Side-chain replacements in an antibody Fv directed at a MoaD/ThiS family protein

The target was a MoaD/ThiS family protein from Cellvibrionales, a member of a family of small sulfur carriers. The site was largely helical and mixed hydrophobic with charged and polar side chains.

Target sequence: MINLLFFGRLGDFAKNVPDTIDASTPREIIEFLQQDFPILAAELRDPHVLIAVNKSIADWDSELTDDCEVAFLPPVTGG

Starting Fv, heavy chain (HC) and light chain (LC): VH: EVQLLESGGGLVQPGGSLRLSCAASGFTFSDYSMAWVRQAPGKGLEWVSRILPKTGMTHYADSVKGRFTISRDNSKNTLYLQMNSLRAEDTAVYYCAGEDPNVYDSDGYPELGLVRHWGQGTLVTVSS VL: DIQMTQSPSSLSASVGDRVTITCRASQSVYKYVAWYQQKPGKAPKLLIYKASTLQTGVPSRFSGSGSGTEFSLTISGLQPDDFATYYCQQEAEVLYTFGQGTKVEIK

Numbering was sequential along each chain, and residues without an HC or LC label belong to the target. All structures, and the consequences of every replacement, were predicted computationally rather than measured.

1. HC Leu52, which lay against Asp36 and Phe37, was changed to Phe, together with LC Ala92 to Ile and LC Glu93 to Asp. The alanine had grazed Asp12, Phe13 and Ile39, and the glutamate had no stable partner. The predicted interaction gained strength over the starting Fv, and this variant became the working design. HC Phe52 retained the leucine's partners, LC Ile92 packed against Phe13, and LC Asp93 formed a salt bridge with Lys15. Added hydrophobic contact and charge pairing could both have contributed.

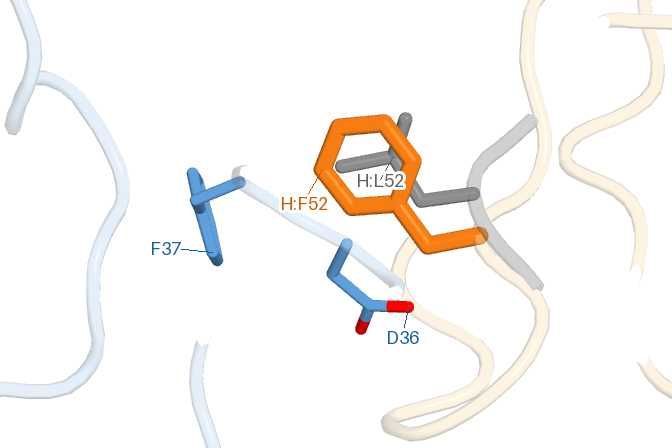
HC Leu52 to Phe beside Asp36 and Phe37, with the old side chain gray, the new one orange and target residues blue. Dashes in these pictures mark polar contacts in a single prediction; the text goes by what most predictions agree on, which may be fewer bonds.

2. LC Ile92, in contact with Phe13, was changed to Trp. The replacement produced much weaker predicted binding and was discarded. The complex could not be modelled reliably, but the indole may have been too large for the space beside Phe13.

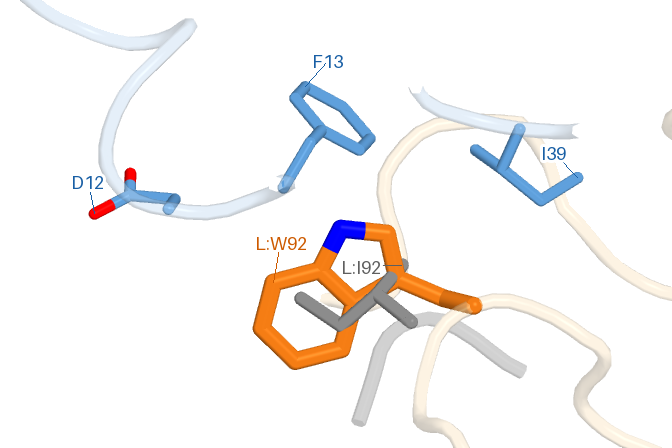
LC Ile92 to Trp, with Asp12, Phe13 and Ile39.

3. LC Tyr30, which rested on Arg9, Asp12 and Phe13 and hydrogen-bonded to Asp12, was changed to Asn. Predicted affinity fell sharply, and the tyrosine was retained. No dependable arrangement emerged. A short amide could probably supply neither the ring's packing surface nor the reach of its hydroxyl.

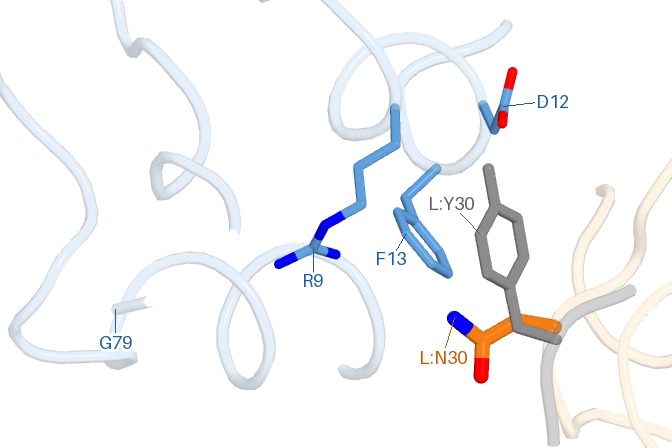
LC Tyr30 to Asn, with Arg9, Asp12, Phe13 and Gly79.

4. LC Ile92, the neighbour of Phe13, was changed to Leu. The modelled interaction kept roughly the strength of the working design, which stayed unchanged. Leucine also packed against Phe13, suggesting that aliphatic size mattered more than branching.

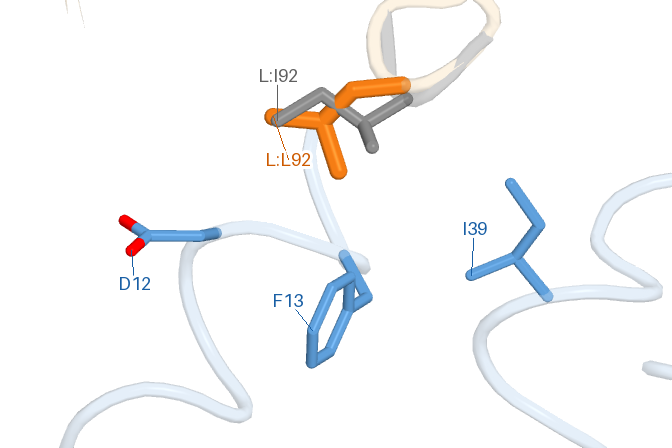
LC Ile92 to Leu, with Asp12, Phe13 and Ile39.

5. HC Lys54 to Arg was combined with HC Pro101 to Asn. The lysine lay on Phe32 and made a backbone hydrogen bond to Asp36, while the proline by then had no persistent contact. The pair produced tighter predicted binding and entered the working design. HC Arg54 preserved the lysine's contacts. HC Asn101 packed against Gln35 and Pro38 and formed hydrogen bonds involving the backbone with Gln34 and Gln35. These bonds, favoured by exchanging proline for a hydrogen-bond donor, offered a plausible explanation, although neither replacement was tested alone.

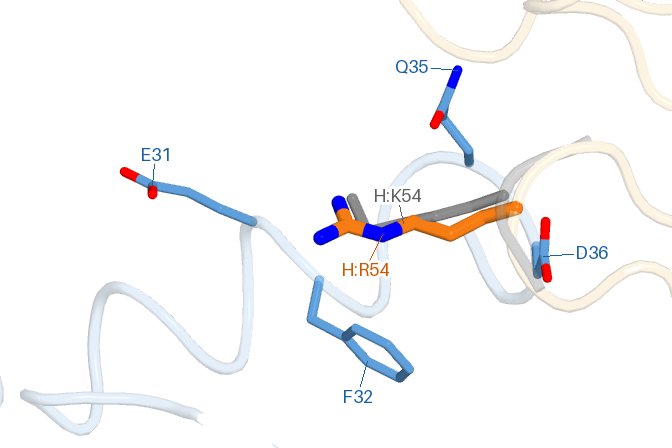
HC Lys54 to Arg, with Glu31, Phe32, Gln35 and Asp36.

6. HC Arg54 to Val, LC Tyr30 to Arg and LC Glu91 to Phe were introduced together. The old residues had respectively engaged Phe32 and Asp36, covered Arg9, Asp12 and Phe13, and brushed Ile39. Computed affinity dropped steeply, and none was kept. The binding geometry was uncertain, though losing the tyrosine ring could have sufficed, given round 3.

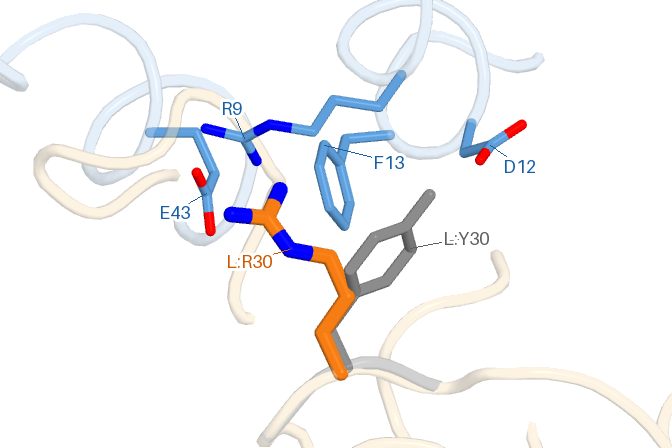
LC Tyr30 to Arg, superimposed on the earlier design's pose, with Arg9, Asp12, Phe13 and Glu43.

7. HC Arg54 to Ile and HC Thr55 to Arg altered residues hydrogen-bonded to Asp36, while HC Asn101 to Met altered the partner of Gln34, Gln35 and Pro38. The predicted interaction lost much of its strength against the working design, and the variant was rejected. It had no trustworthy placement on the target. Disrupting neighbouring polar anchors was a possible cause, but their contributions could not be separated.

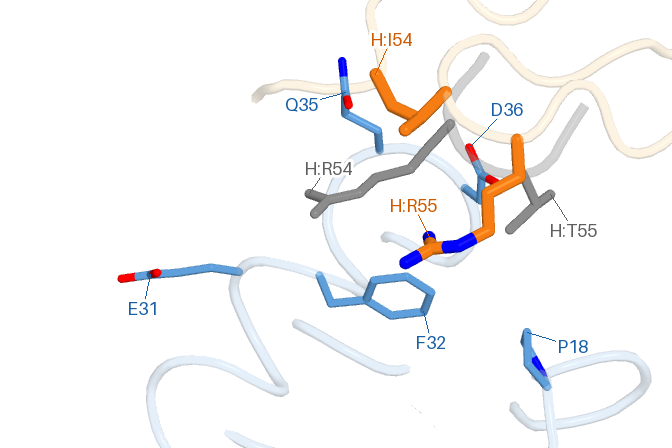
HC Thr55 to Arg and HC Arg54 to Ile, superimposed on the earlier design's pose, with Pro18, Phe32 and Asp36.

8. HC Asp105, which had no lasting target contact, was changed to Thr. This produced weaker predicted binding and was not adopted. Threonine likewise found no partner, and HC Asn101 lost its packing against Gln35. The aspartate may have helped to shape CDR-H3.

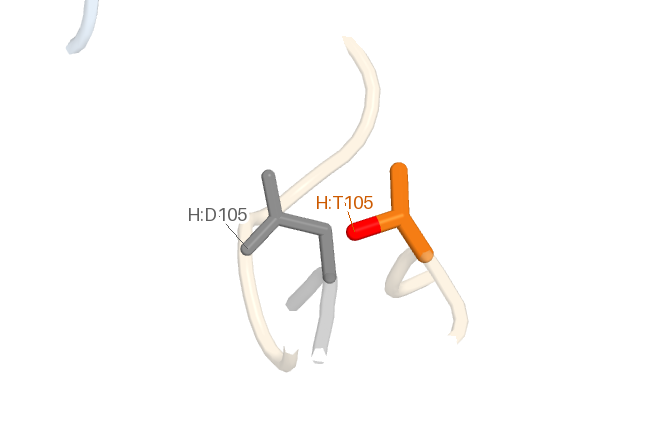
HC Asp105 to Thr, with no target residue near enough to draw.

9. HC Leu112, which packed against Pro38 and Ile39, was changed to Asn. Predicted affinity rose, and the replacement joined the working design. The asparagine itself made no stable contact, but HC Leu114 settled on Pro38, HC Pro110 exchanged Arg45 for Pro38, and HC Tyr104 reached Arg45. Removing the leucine apparently allowed the loop to seat its other residues better.

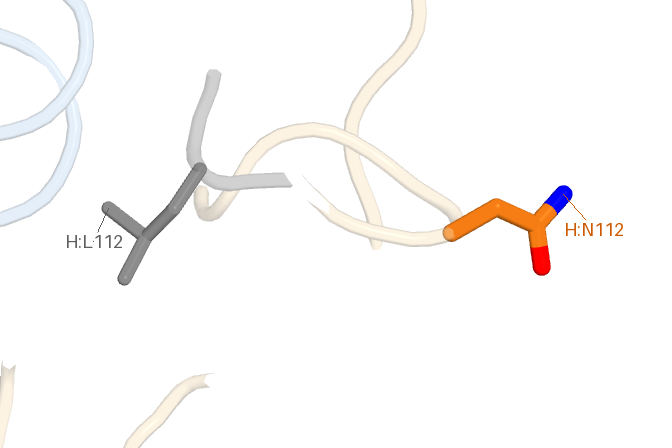
HC Leu112 to Asn, with the old binder superimposed on the new pose and no target residue within drawing range.

10. HC Arg54 to Trp was combined with HC Gly108 to Ile and LC Tyr32 to Ile. The arginine had engaged Phe32 and Asp36, and the glycine had skimmed Gln34, Pro38, Ala42 and Arg45. The tyrosine had lain against Phe13, Ile39 and Glu43, hydrogen-bonding to the last. The modelled interaction became far weaker than that of the working design, which was retained. No credible complex was obtained; crowding by the larger HC residues and loss of the tyrosine were both possible causes.

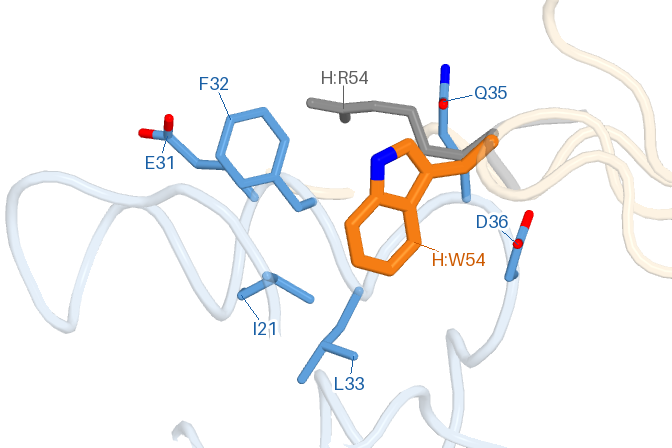
HC Arg54 to Trp, with Glu31, Phe32, Gln35 and Asp36 among the target residues.

11. HC His59 to Asn, HC Asn101 to Trp and HC Tyr109 to Gly replaced residues touching Asn16, the Gln34, Gln35 and Pro38 patch, and Ile39, respectively. They produced much weaker predicted binding and were dropped. HC Asn59 scarcely reached Asn16, and HC Gly109 had no steady partner. HC Trp101 lay on Pro38 and Ile39 without the former hydrogen bonds, and its bulk apparently did not compensate for the combined losses.

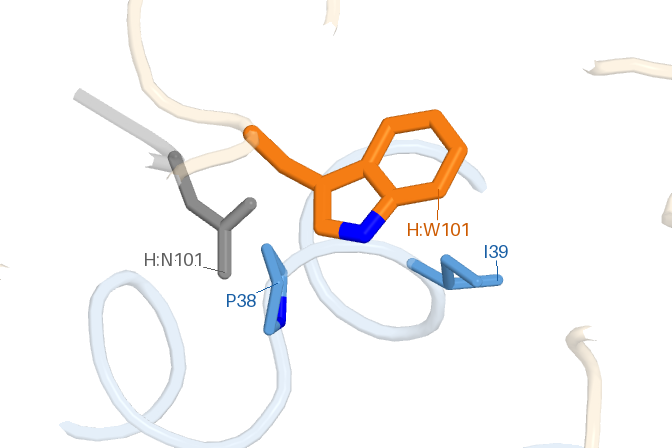
HC Asn101 to Trp beside Pro38 and Ile39, with the old binder superimposed on the new pose.

12. HC Arg54, which lay on Phe32 and bonded through the backbone to Asp36, was changed to Ser. Computed affinity fell greatly, so arginine remained. Serine preserved the backbone bond but touched Gln35 instead of Phe32, and CDR-H3 lost packing at Gln35 and Arg45. This isolated replacement suggested that the long side chain mattered, perhaps for both its reach and its positive charge near Glu31 and Asp36.

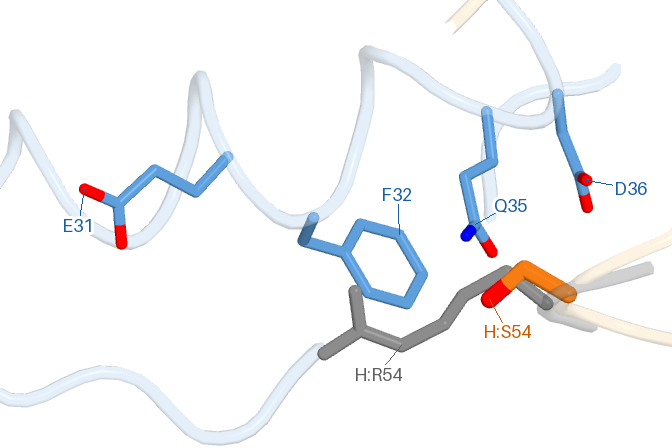
HC Arg54 to Ser, with Glu31, Phe32, Gln35 and Asp36.

13. HC Tyr109, resting on Ile39, was changed to Ile. The predicted interaction lost strength against the working design, and the tyrosine stayed. Isoleucine held no contact, while HC Asn102 left Gln35 and HC Tyr104 left Gln34 and Arg45. Although HC Asn112 now touched Ile39, the ring seemed to have supported the placement of the wider loop.

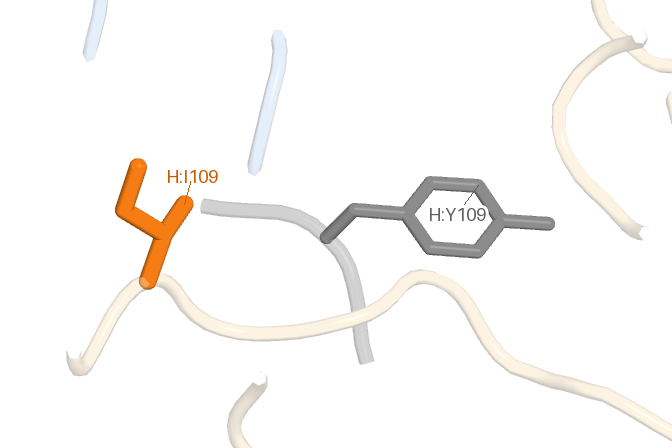
HC Tyr109 to Ile, with the old binder superimposed on the new pose and no target residue close enough to show.

14. HC Asn101 to Met and HC Asn102 to Val replaced residues that both packed against Gln35, the former also touching Pro38 and bonding to Gln34 and Gln35. The result was far weaker predicted binding, and both were rejected. Neither new residue engaged the target consistently, probably because nonpolar side chains suited this polar patch poorly.

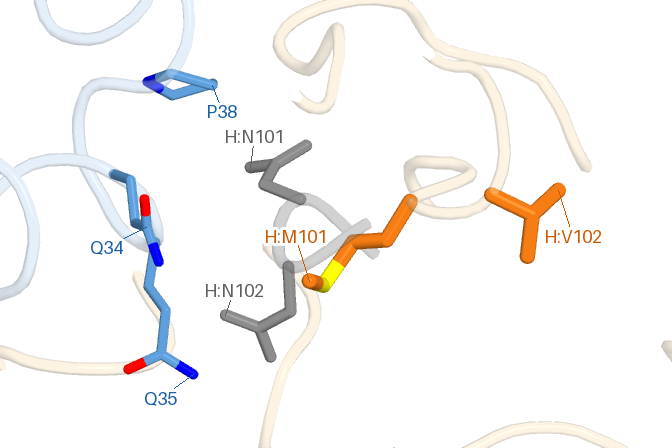
HC Asn101 to Met and HC Asn102 to Val, with Gln34, Gln35 and Pro38.

15. HC Pro110, which sat against Pro38, was changed to Leu. Modelled affinity fell, and proline was kept. Leucine touched Gln34 instead, HC Asn101 lost its backbone bond to that residue, and both HC Asn101 and HC Asn102 stopped packing on Gln35. The rigid proline had probably held the loop in register.

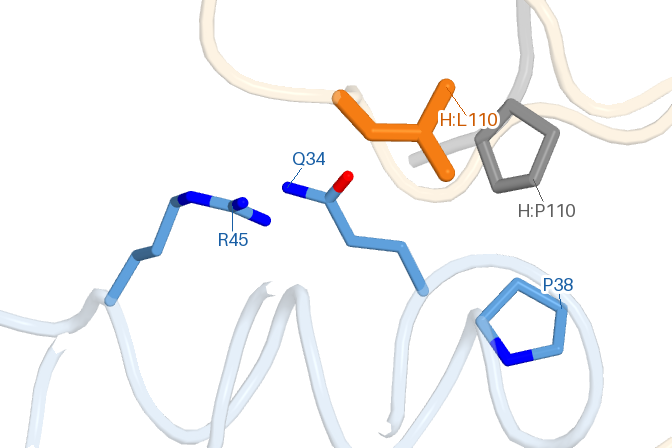
HC Pro110 to Leu near Gln34, Pro38 and Arg45, with the old binder superimposed on the new pose.

16. HC Asn101 to Ile, HC Asn102 to Arg and HC Pro110 to Gly replaced residues that together covered Gln34, Gln35 and Pro38. The computed interaction was much weaker than that of the working design, which stood. HC Ile101 and HC Arg102 made only glancing contacts, and HC Gly110 none that lasted. Lost hydrogen bonds and greater flexibility may have acted together.

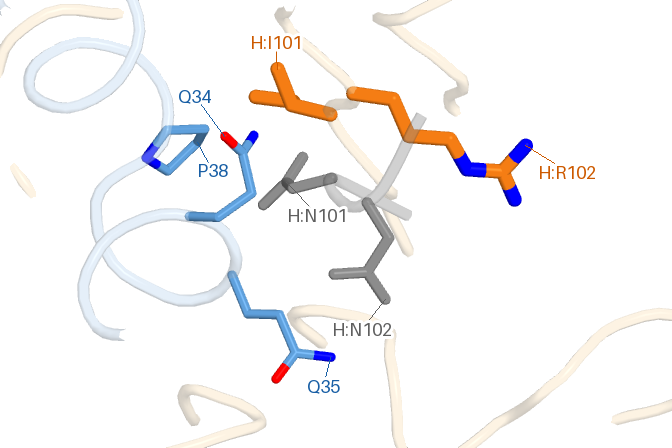
HC Asn101 to Ile and HC Asn102 to Arg, with Gln34, Gln35 and Pro38.

17. HC Asp107, which only brushed Ala42, was changed to Asn. This produced weaker predicted binding and was set aside. The asparagine had no stable partner, and HC Asn102 and HC Tyr104 lost packing contacts. Direct contacts at this position did not explain the result, though the charge may have stabilised the loop.

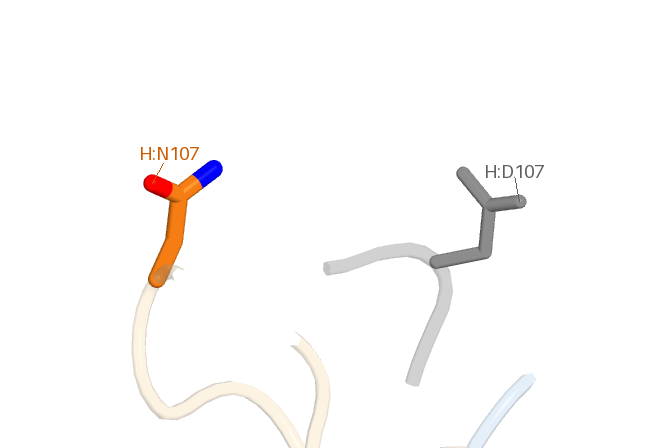
HC Asp107 to Asn, with the old binder superimposed on the new pose and no target residue near enough to appear.

18. LC Tyr32, which touched Phe13 and Ile39 and hydrogen-bonded to Glu43, was changed to His, as was LC Ile92 beside Phe13. Predicted affinity declined, and neither replacement was carried forward. LC His32 kept Phe13 and Ile39 but lost Glu43, while LC His92 touched Asp12 and Phe13. The missing hydrogen bond or added polarity near Phe13 could have been responsible.

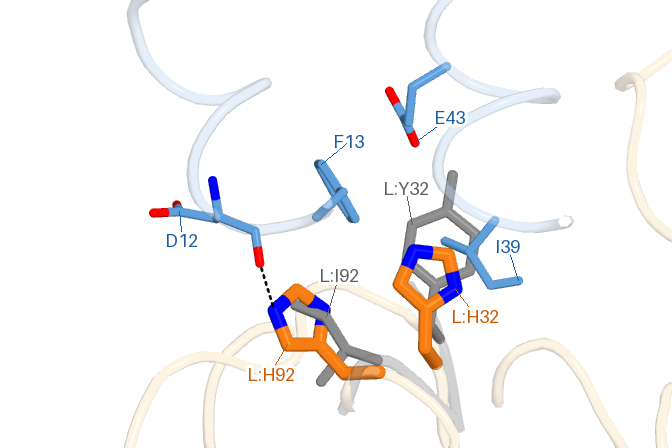
LC Tyr32 to His and LC Ile92 to His, with Asp12, Phe13, Ile39 and Glu43.

The best design was that of round 9, carrying HC Phe52, Arg54, Asn101 and Asn112 and LC Ile92 and Asp93. It was predicted to bind far better than the starting Fv, although its modelled interface was only moderately confident and no longer showed the salt bridge to Lys15.

Final sequence: VH: EVQLLESGGGLVQPGGSLRLSCAASGFTFSDYSMAWVRQAPGKGLEWVSRIFPRTGMTHYADSVKGRFTISRDNSKNTLYLQMNSLRAEDTAVYYCAGEDNNVYDSDGYPENGLVRHWGQGTLVTVSS VL: DIQMTQSPSSLSASVGDRVTITCRASQSVYKYVAWYQQKPGKAPKLLIYKASTLQTGVPSRFSGSGSGTEFSLTISGLQPDDFATYYCQQEIDVLYTFGQGTKVEIK

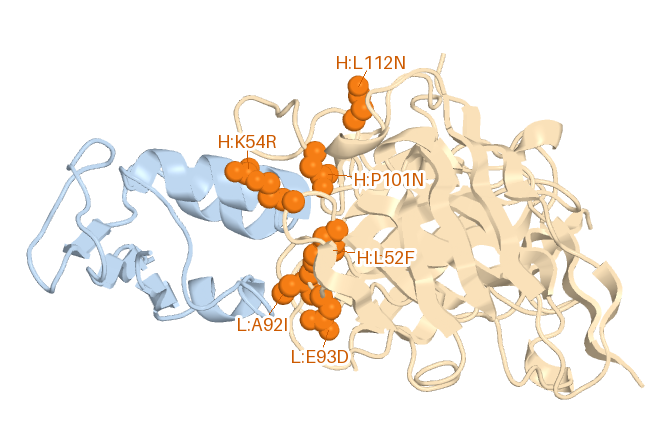
The final complex, with the target pale blue, the binder pale orange and side chains differing from the start as orange spheres.

Around Phe13, the predictions favoured tyrosines at LC positions 30 and 32, whose rings packed while their hydroxyls could reach Asp12 and Glu43, and a medium aliphatic residue at LC position 92. At Phe32 and Asp36, they favoured a long basic side chain at HC position 54, flanked by hydrophobic HC Phe52 and hydrogen-bonding HC Thr55. From Gln34 to Ile39, they favoured a small polar residue at HC position 101, in a loop retaining HC Tyr109 and HC Pro110, with asparagine preferred to leucine at HC position 112. They argued against tryptophan at LC position 92, shortening LC Tyr30 or HC Arg54, and, on evidence from combined replacements only, hydrophobic residues at HC position 101. They also disfavoured neutralising HC Asp105 or HC Asp107, even though these made little or no contact with the target.